The target is a bacterial YbaK/aminoacyl-tRNA synthetase-associated domain-containing protein.

Target sequence: MDETTKFNSNDAVISELNNLEVEYEIMPCDPELADTANFCAHYGISPEDSANAILVVGKSDPKIFALCLLLATHRLDVNGAVRKKLGSKKASFASGDETESITGMIVGGVTPFGLPESLPIWIDKAVMERNLIIVGGGSRDQKIKINPNALLSLRDVEIIEDLAKIPEDS

Starting minibinder: EEDDDFDELIEAMKKLVRQMLKNGTSVEDMVSVMKKLLKKIDNEYMAYDLYQQFYFFLQRLLRRQ

Backbone model:
Amino acid sequence: MDETTKFNSNDAVISELNNLEVEYEIMPCDPELADTANFCAHYGISPEDSANAILVVGKSDPKIFALCLLLATHRLDVNGAVRKKLGSKKASFASGDETESITGMIVGGVTPFGLPESLPIWIDKAVMERNLIIVGGGSRDQKIKINPNALLSLRDVEIIEDLAKIPEDS
Amino acid sequence: EEDDDFDELIEAMKKLVRQMLKNGTSVEDMVSVMKKLLKKIDNEYMAYDLYQQFYFFLQRLLRRQ
């Protein structure tokens, strides 16, 4: 395993959480079940208390990136709110390669903690309304259970109304 | 990418789920079909979110029945 100690996102995540002096719980999980739908189904976790960290990209030159945090019960408004906030004519989900290059994390393990200082973090307001949330843990083998108020201690964090929407079933 | 608008993928997914429910397809078979379709999506985050939208959409429909 080439990721032993050279670039270990778990160390950066835990270091930041400890520096924030907040209460948190590490929840081990099977990496094959790290995607939120699978995680919630297998471990009996409510999707209303699970949050996804999704890297988005504005397709300008140079590209502009931001991390979006939203509840699993919602859908990110990529073509609306995200695109407008990026200031780009076009926005999309970042690729898996872009995600790993920028965050040091892979899809299913991305977390708002331990990120580069230059990466903006945009949090959908609904996340902040929960008593506790479960987010990625920096790797696919763990999640973090934490009070969402801890997110307010991160640098370059912004709470956004309507960054994400509850899906319509029609 | 740009040609495959995610919103259009979501609407196509919803239509497929409704058709499979109407045809009596088991949840296990619906999941299998969706996983095979997701392999054709190159963007990992797009595949990740589409599966999540599928799974919870299906659960909401099943609870209404």

All structures and effects described here come from computation, and none has been measured experimentally.

Binding to the target under p.Tyr55Arg + p.Arg60Gln is predicted to be severely impaired. In the starting binder's third helix, Tyr55 rests on target Ala37 and Ala41, and Arg60 forms a salt bridge with target Asp169. Losing either could matter, but the mutant cannot be placed reliably enough to tell.

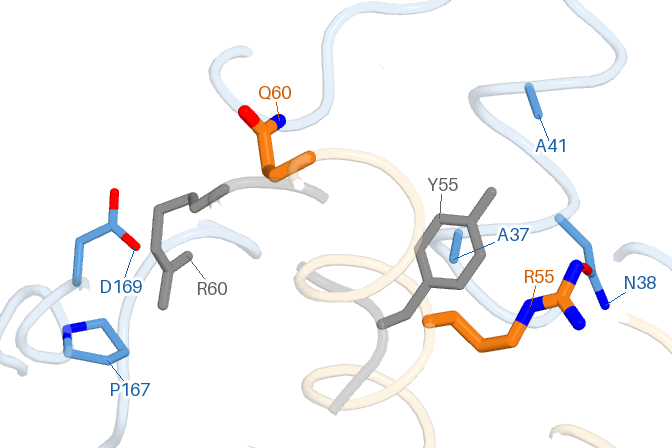
The p.Tyr55Arg + p.Arg60Gln sites near target Ala37, Ala41 and Asp169, with old side chains gray, new ones orange and target residues blue. Dashes in these pictures mark polar contacts in a single prediction; a bond that most other predictions lack is treated as absent in the text.

At first pass, p.Tyr45Gln + p.Gln52Asp seems to help predicted binding. In helix 3, Gln45 keeps most of the tyrosine's packing and its hydrogen bond to the target's Leu55 backbone, while trading target Ala53 for bonds to Thr99 and the Ala94 backbone. Binder Asp52 still bonds to target Asn52 and swaps the Ala72 backbone for that of Ala37. Better-matched polar groups may explain the gain, though I can't credit either mutation alone. Both enter the working design.

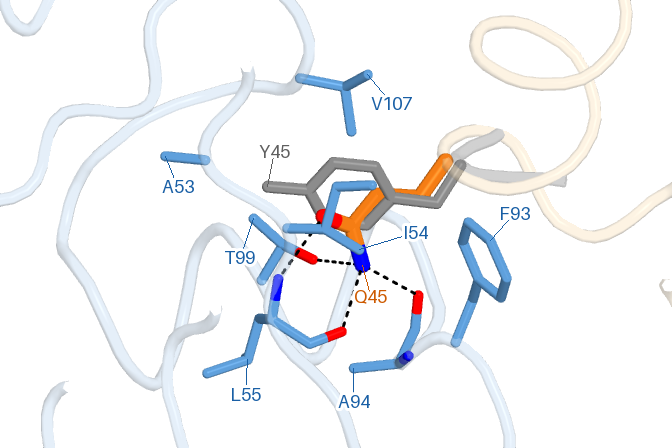
The p.Tyr45Gln site among target Ile54, Leu55, Phe93, Ala94 and Thr99.

If I had to sum up the prediction for p.Tyr48Asp + p.Tyr55Phe + p.Phe56Trp, it'd be far worse. Binder Tyr48 lies against target Asp35 and Val107, whereas Asp48 finds no stable partner, perhaps because Asp35 repels it. The binder also sits differently: its rings at 55 and 56 leave target Ala37 for the surfaces around Phe93 and Arg75, respectively.

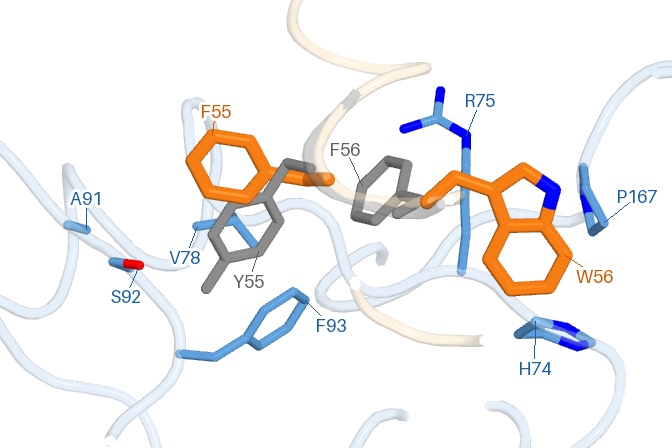
The p.Tyr55Phe + p.Phe56Trp sites near target Arg75, Val78 and Phe93, with the old binder laid onto the new pose.

Introduced into the binder, p.Asp3Leu + p.Ile10Leu gives a predicted affinity that is badly compromised. In the N-terminal loop, Leu3 gives up a salt bridge to target Lys59 and gains nothing steady. Leu10, in helix 1, still meets target Arg75. Farther away, binder Gln45 loses its bonds to the target's Leu55 and Ala94 backbone, suggesting a disturbed fit.

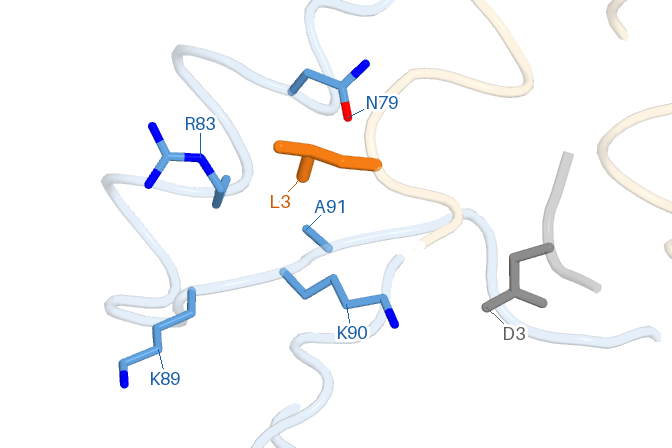
The p.Asp3Leu site near target Asn79, Lys90 and Ala91, with the old binder laid onto the new pose.

Binding under p.Leu9Glu + p.Ile10Leu + p.Val31Ile is predicted to be impaired. Binder positions 9 and 31, in helices 1 and 2, make no lasting target contact before or after, and Leu10 stays on target Arg75. Binder Gln45 again loses contacts, but the mutated sites don't show why.

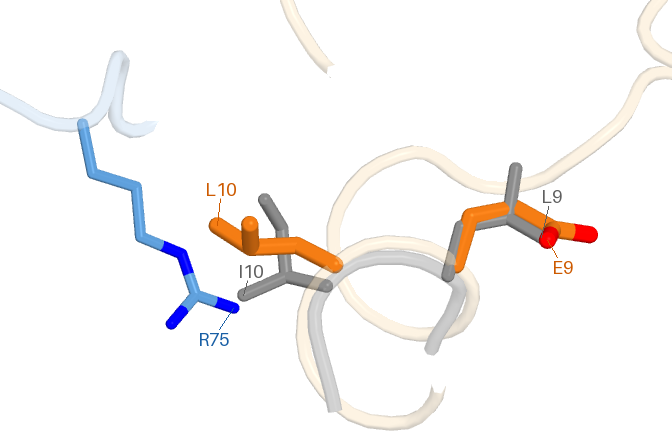
The p.Leu9Glu + p.Ile10Leu sites with target Arg75.

On a quick look, p.Phe6Glu + p.Asp52Met + p.Phe56Leu seems to hurt modelled binding. In helix 1, Glu6 gains a salt bridge to target Arg75 but leaves Val78. Binder Met52 replaces hydrogen bonds with packing, and Leu56 no longer reaches target Ala37 or Ala72. I suspect the new charge pair cannot repay those losses.

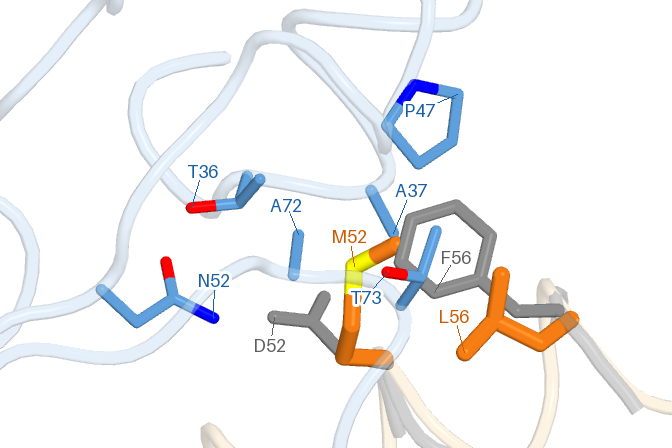
The p.Asp52Met + p.Phe56Leu sites beside target Ala37, Pro47, Asn52 and Ala72.

In short, the prediction for p.Phe6Trp + p.Arg18Gln + p.Arg60Glu is much worse. Binder Trp6 keeps the old ring's contacts and adds target Arg75, but Gln18 drops helix 1's bond to the target's Ser170 backbone. Binder Glu60 puts an acid beside target Asp169, turning a salt bridge into likely repulsion. Binder Gln45 also loses its bonds to the target backbone, so the cause may be shared.

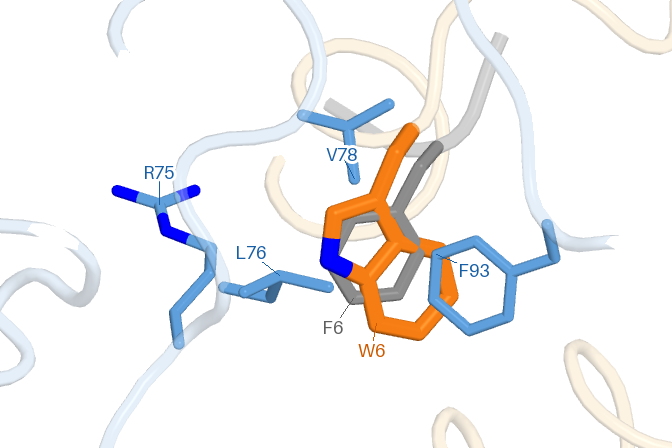
The p.Phe6Trp site with target Arg75, Val78 and Phe93.

With p.Asp3Trp + p.Asp52Thr + p.Phe57His in the binder, computed affinity is compromised. Trp3 forfeits the salt bridge to target Lys59 and only grazes Ala91 and Ser92. Binder Thr52 loses the aspartate's hydrogen bonds, perhaps for lack of reach, while His57 leans on target Asp169 as the phenylalanine does.

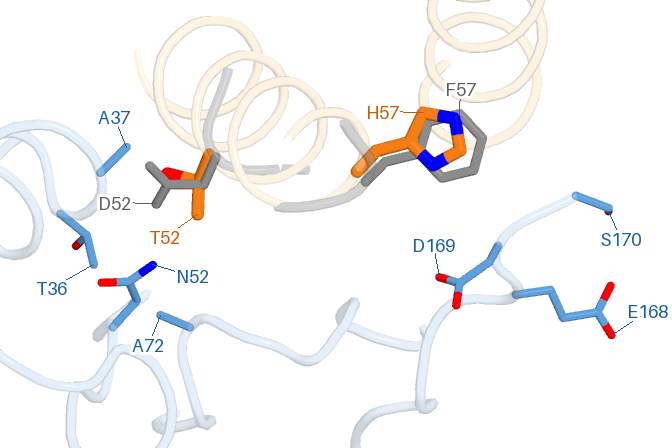
The p.Asp52Thr + p.Phe57His sites near target Ala37, Asn52 and Asp169.

Binding under p.Ile10Asp + p.Tyr48Lys + p.Arg64Asn is expected to be greatly impaired. Binder Asp10 gains a salt bridge to target Arg75, Lys48 stays against target Asp35 but leaves Val107, and Asn64 gives up only a glancing contact with target Asp169. The charges look complementary, so the cost may lie in lost packing, or in binder Gln45 letting go of target Leu55.

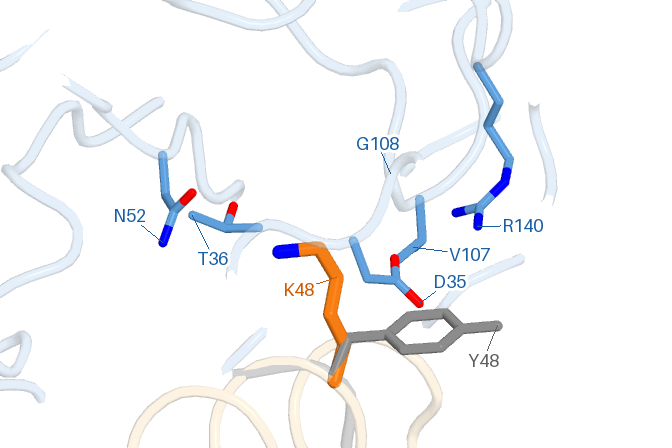
The p.Tyr48Lys site among target Asp35, Val107 and Arg140.

At first glance, p.Asp3Thr + p.Asn43Ser + p.Asp49Leu seems to hurt predicted binding badly. Thr3 exchanges target Lys59 for Val78, Ala91 and Ser92, and Leu49, in helix 3, adds target Ile54 to its Phe93 contact. But Ser43, in the loop before that helix, loses the bond to the target's Phe93 backbone, and binder Asp5 and Asp7 both release target Asn79. Those lost hydrogen bonds may outweigh the new packing.

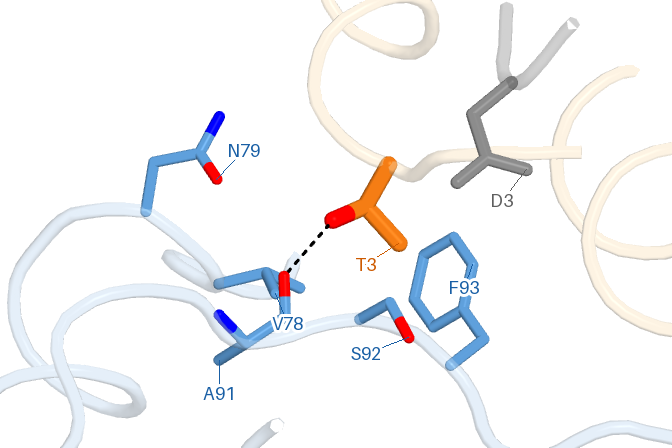
The p.Asp3Thr site near target Val78, Ala91 and Ser92, with the old binder laid onto the new pose.

If I had to put the prediction for p.Phe6Tyr + p.Tyr48Ser + p.Asp49Ile in a word, it'd be better. Binder Tyr6 keeps target Phe93 and trades Val78 for Arg75. The small Ser48 replaces ring packing with a hydrogen bond to target Asp35. Binder Ile49 lies against target Asn52, Ile54 and Phe93, a largely nonpolar patch that plausibly suits it better than a carboxylate, which is costly to strip of water. No mutation is isolated here, and all three join the working design.

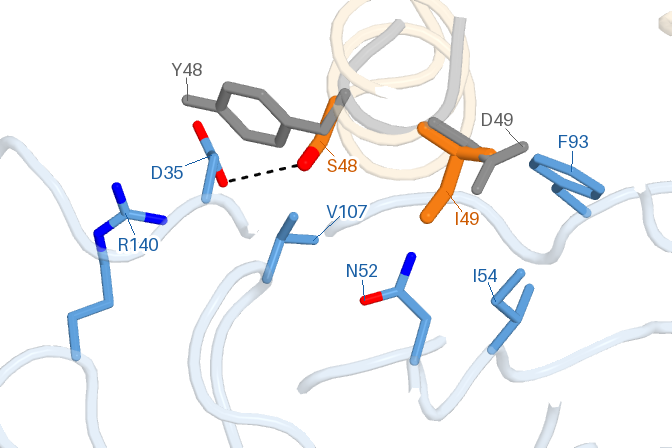
The p.Tyr48Ser + p.Asp49Ile sites with target Asp35, Asn52, Ile54 and Phe93.

Introduced into this binder, p.Asp3Glu + p.Glu11Asp leaves predicted affinity roughly conserved. Binder Asp3 has no steady partner by now, and the longer Glu3 reaches target Lys59 and Lys90. Conversely, shortening Glu11 in helix 1 breaks its salt bridge with target Arg75. The effects may cancel, and neither mutation is kept.

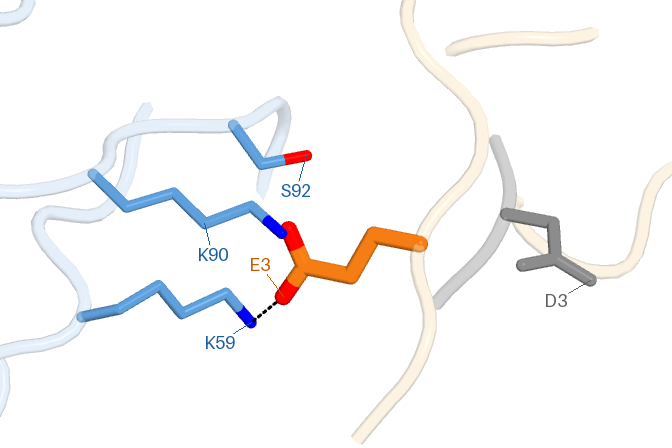
The p.Asp3Glu site with target Lys59 and Lys90.

Binding under p.Asp7Leu + p.Ile10Met + p.Arg18Glu is modelled as impaired. In helix 1, Leu7 cannot reproduce the aspartate's salt bridge to target Arg75 or its hydrogen bond to Asn79. Binder Met10 retains the Arg75 packing, but Glu18 loses the bond to target Ser170. This helix seems to rely on its polar links.

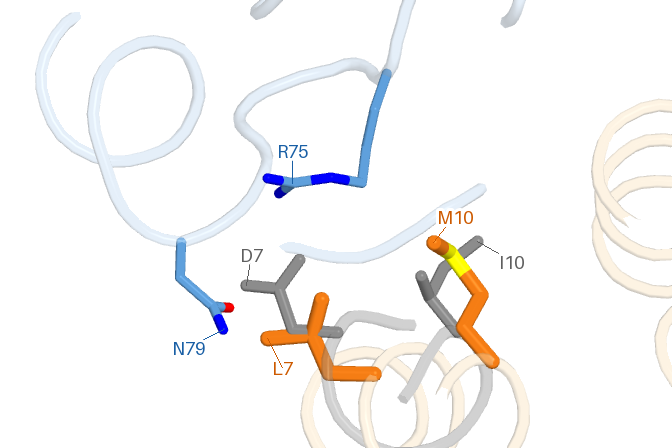
The p.Asp7Leu + p.Ile10Met sites beside target Arg75 and Asn79.

On a quick pass, p.Tyr6Phe + p.Ile49Tyr + p.Arg63Lys seems to hurt computed binding. Phe6 loses target Arg75, and binder position 63 stays out of steady contact. Binder Tyr49 keeps target Ile54 and Phe93 and bonds to the His74 and Leu76 backbone, but leaves Asn52. Its ring may be too bulky, though the contacts don't settle that.

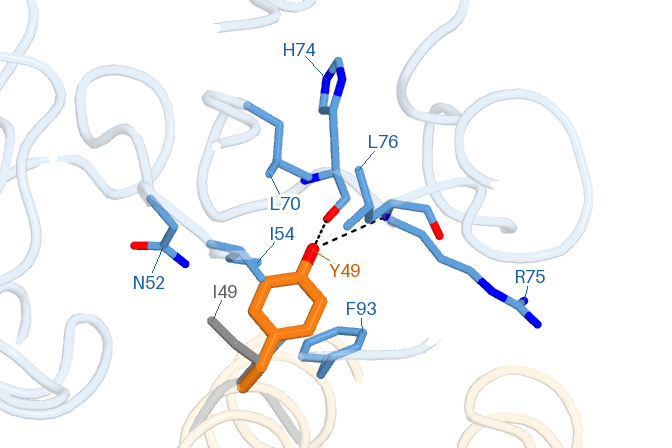
The p.Ile49Tyr site among target Ile54, His74, Leu76 and Phe93.

In a word, the prediction for p.Lys14Arg + p.Phe56Ser is worse. In helix 1, Arg14 loses the lysine's salt bridge to target Glu168, although it also escapes the like charge of Arg75. Binder Phe56 covers target Ala37, Pro47, Ala72 and Thr73, whereas serine merely brushes Thr73, probably leaving that patch exposed.

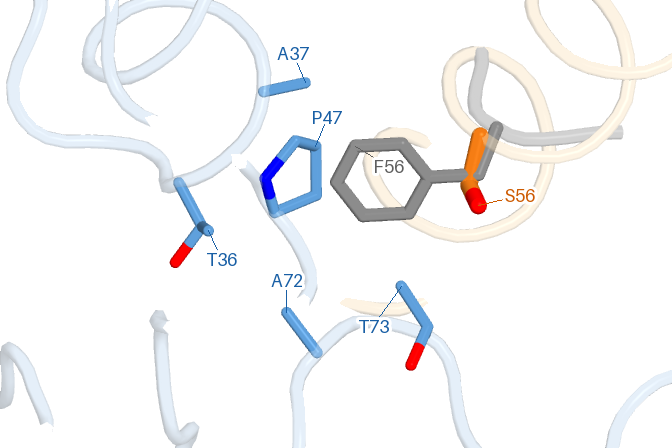
The p.Phe56Ser site with target Ala37, Pro47, Ala72 and Thr73.

Placed in the binder, p.Met46Leu + p.Asp52Arg + p.Leu61Tyr gives an expected affinity that is compromised. Along helix 3, Leu46 still touches target Phe93, and position 61 has no stable partner either way. Arg52 keeps target Asn52 but bonds to the Ala72 and His74 backbone instead of Ala37. Binder Glu11 and Lys14 lose their salt bridges, so accommodating the long arginine may unsettle helix 1.

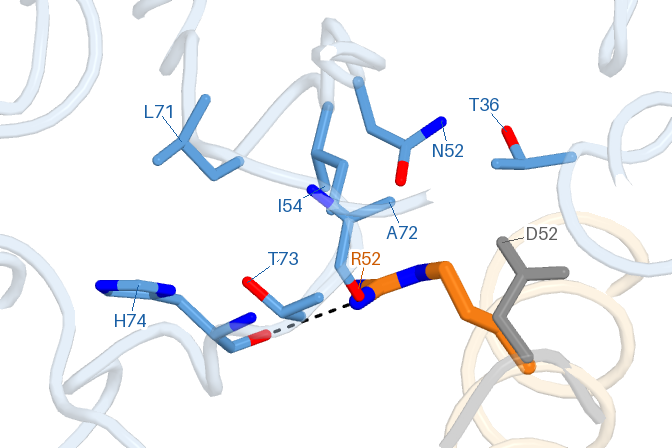
The p.Asp52Arg site near target Asn52, Ala72 and His74.

The best design carries p.Phe6Tyr + p.Tyr45Gln + p.Tyr48Ser + p.Asp49Ile + p.Gln52Asp. It is predicted to bind far better than the start, with a confidently modelled interface.

Final sequence: EEDDDYDELIEAMKKLVRQMLKNGTSVEDMVSVMKKLLKKIDNEQMASILYDQFYFFLQRLLRRQ

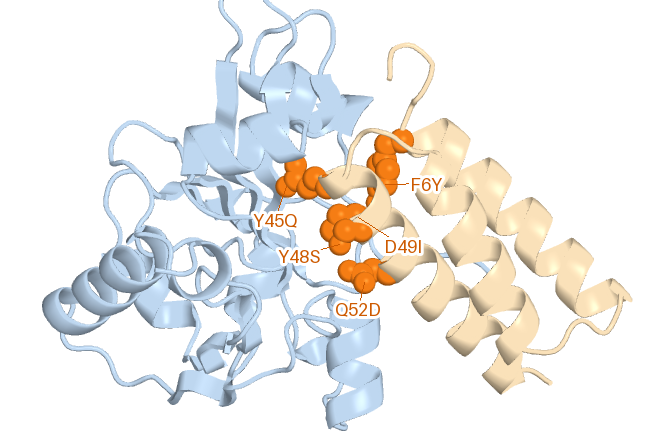
The final complex, with the target pale blue, the binder pale orange and side chains that differ from the start as orange spheres.

Since the mutations come in groups, each position's preference is an inference. Along binder helix 3, the predictions favor a glutamine at 45 bonding to target Leu55, Ala94 and Thr99, a small hydroxyl at 48 facing target Asp35, and an aspartate at 52 linking target Ala37 and Asn52. Around these they favor nonpolar cover: isoleucine at 49 on target Ile54 and Phe93, and Tyr55 and Phe56 over the target's Ala37 patch. In helix 1, they favor surrounding target Arg75 with packing from Tyr6 and Ile10 and acids at 7 and 11, while basic residues at 14 and 18 reach the target's C-terminal tail.

The predictions disfavor combinations that put a charge at binder position 48, replace its Asp52, shrink its Phe56 or place an acid at 60 beside target Asp169. They also warn against gaining a local contact at the expense of the bonds between binder Gln45 and the target backbone.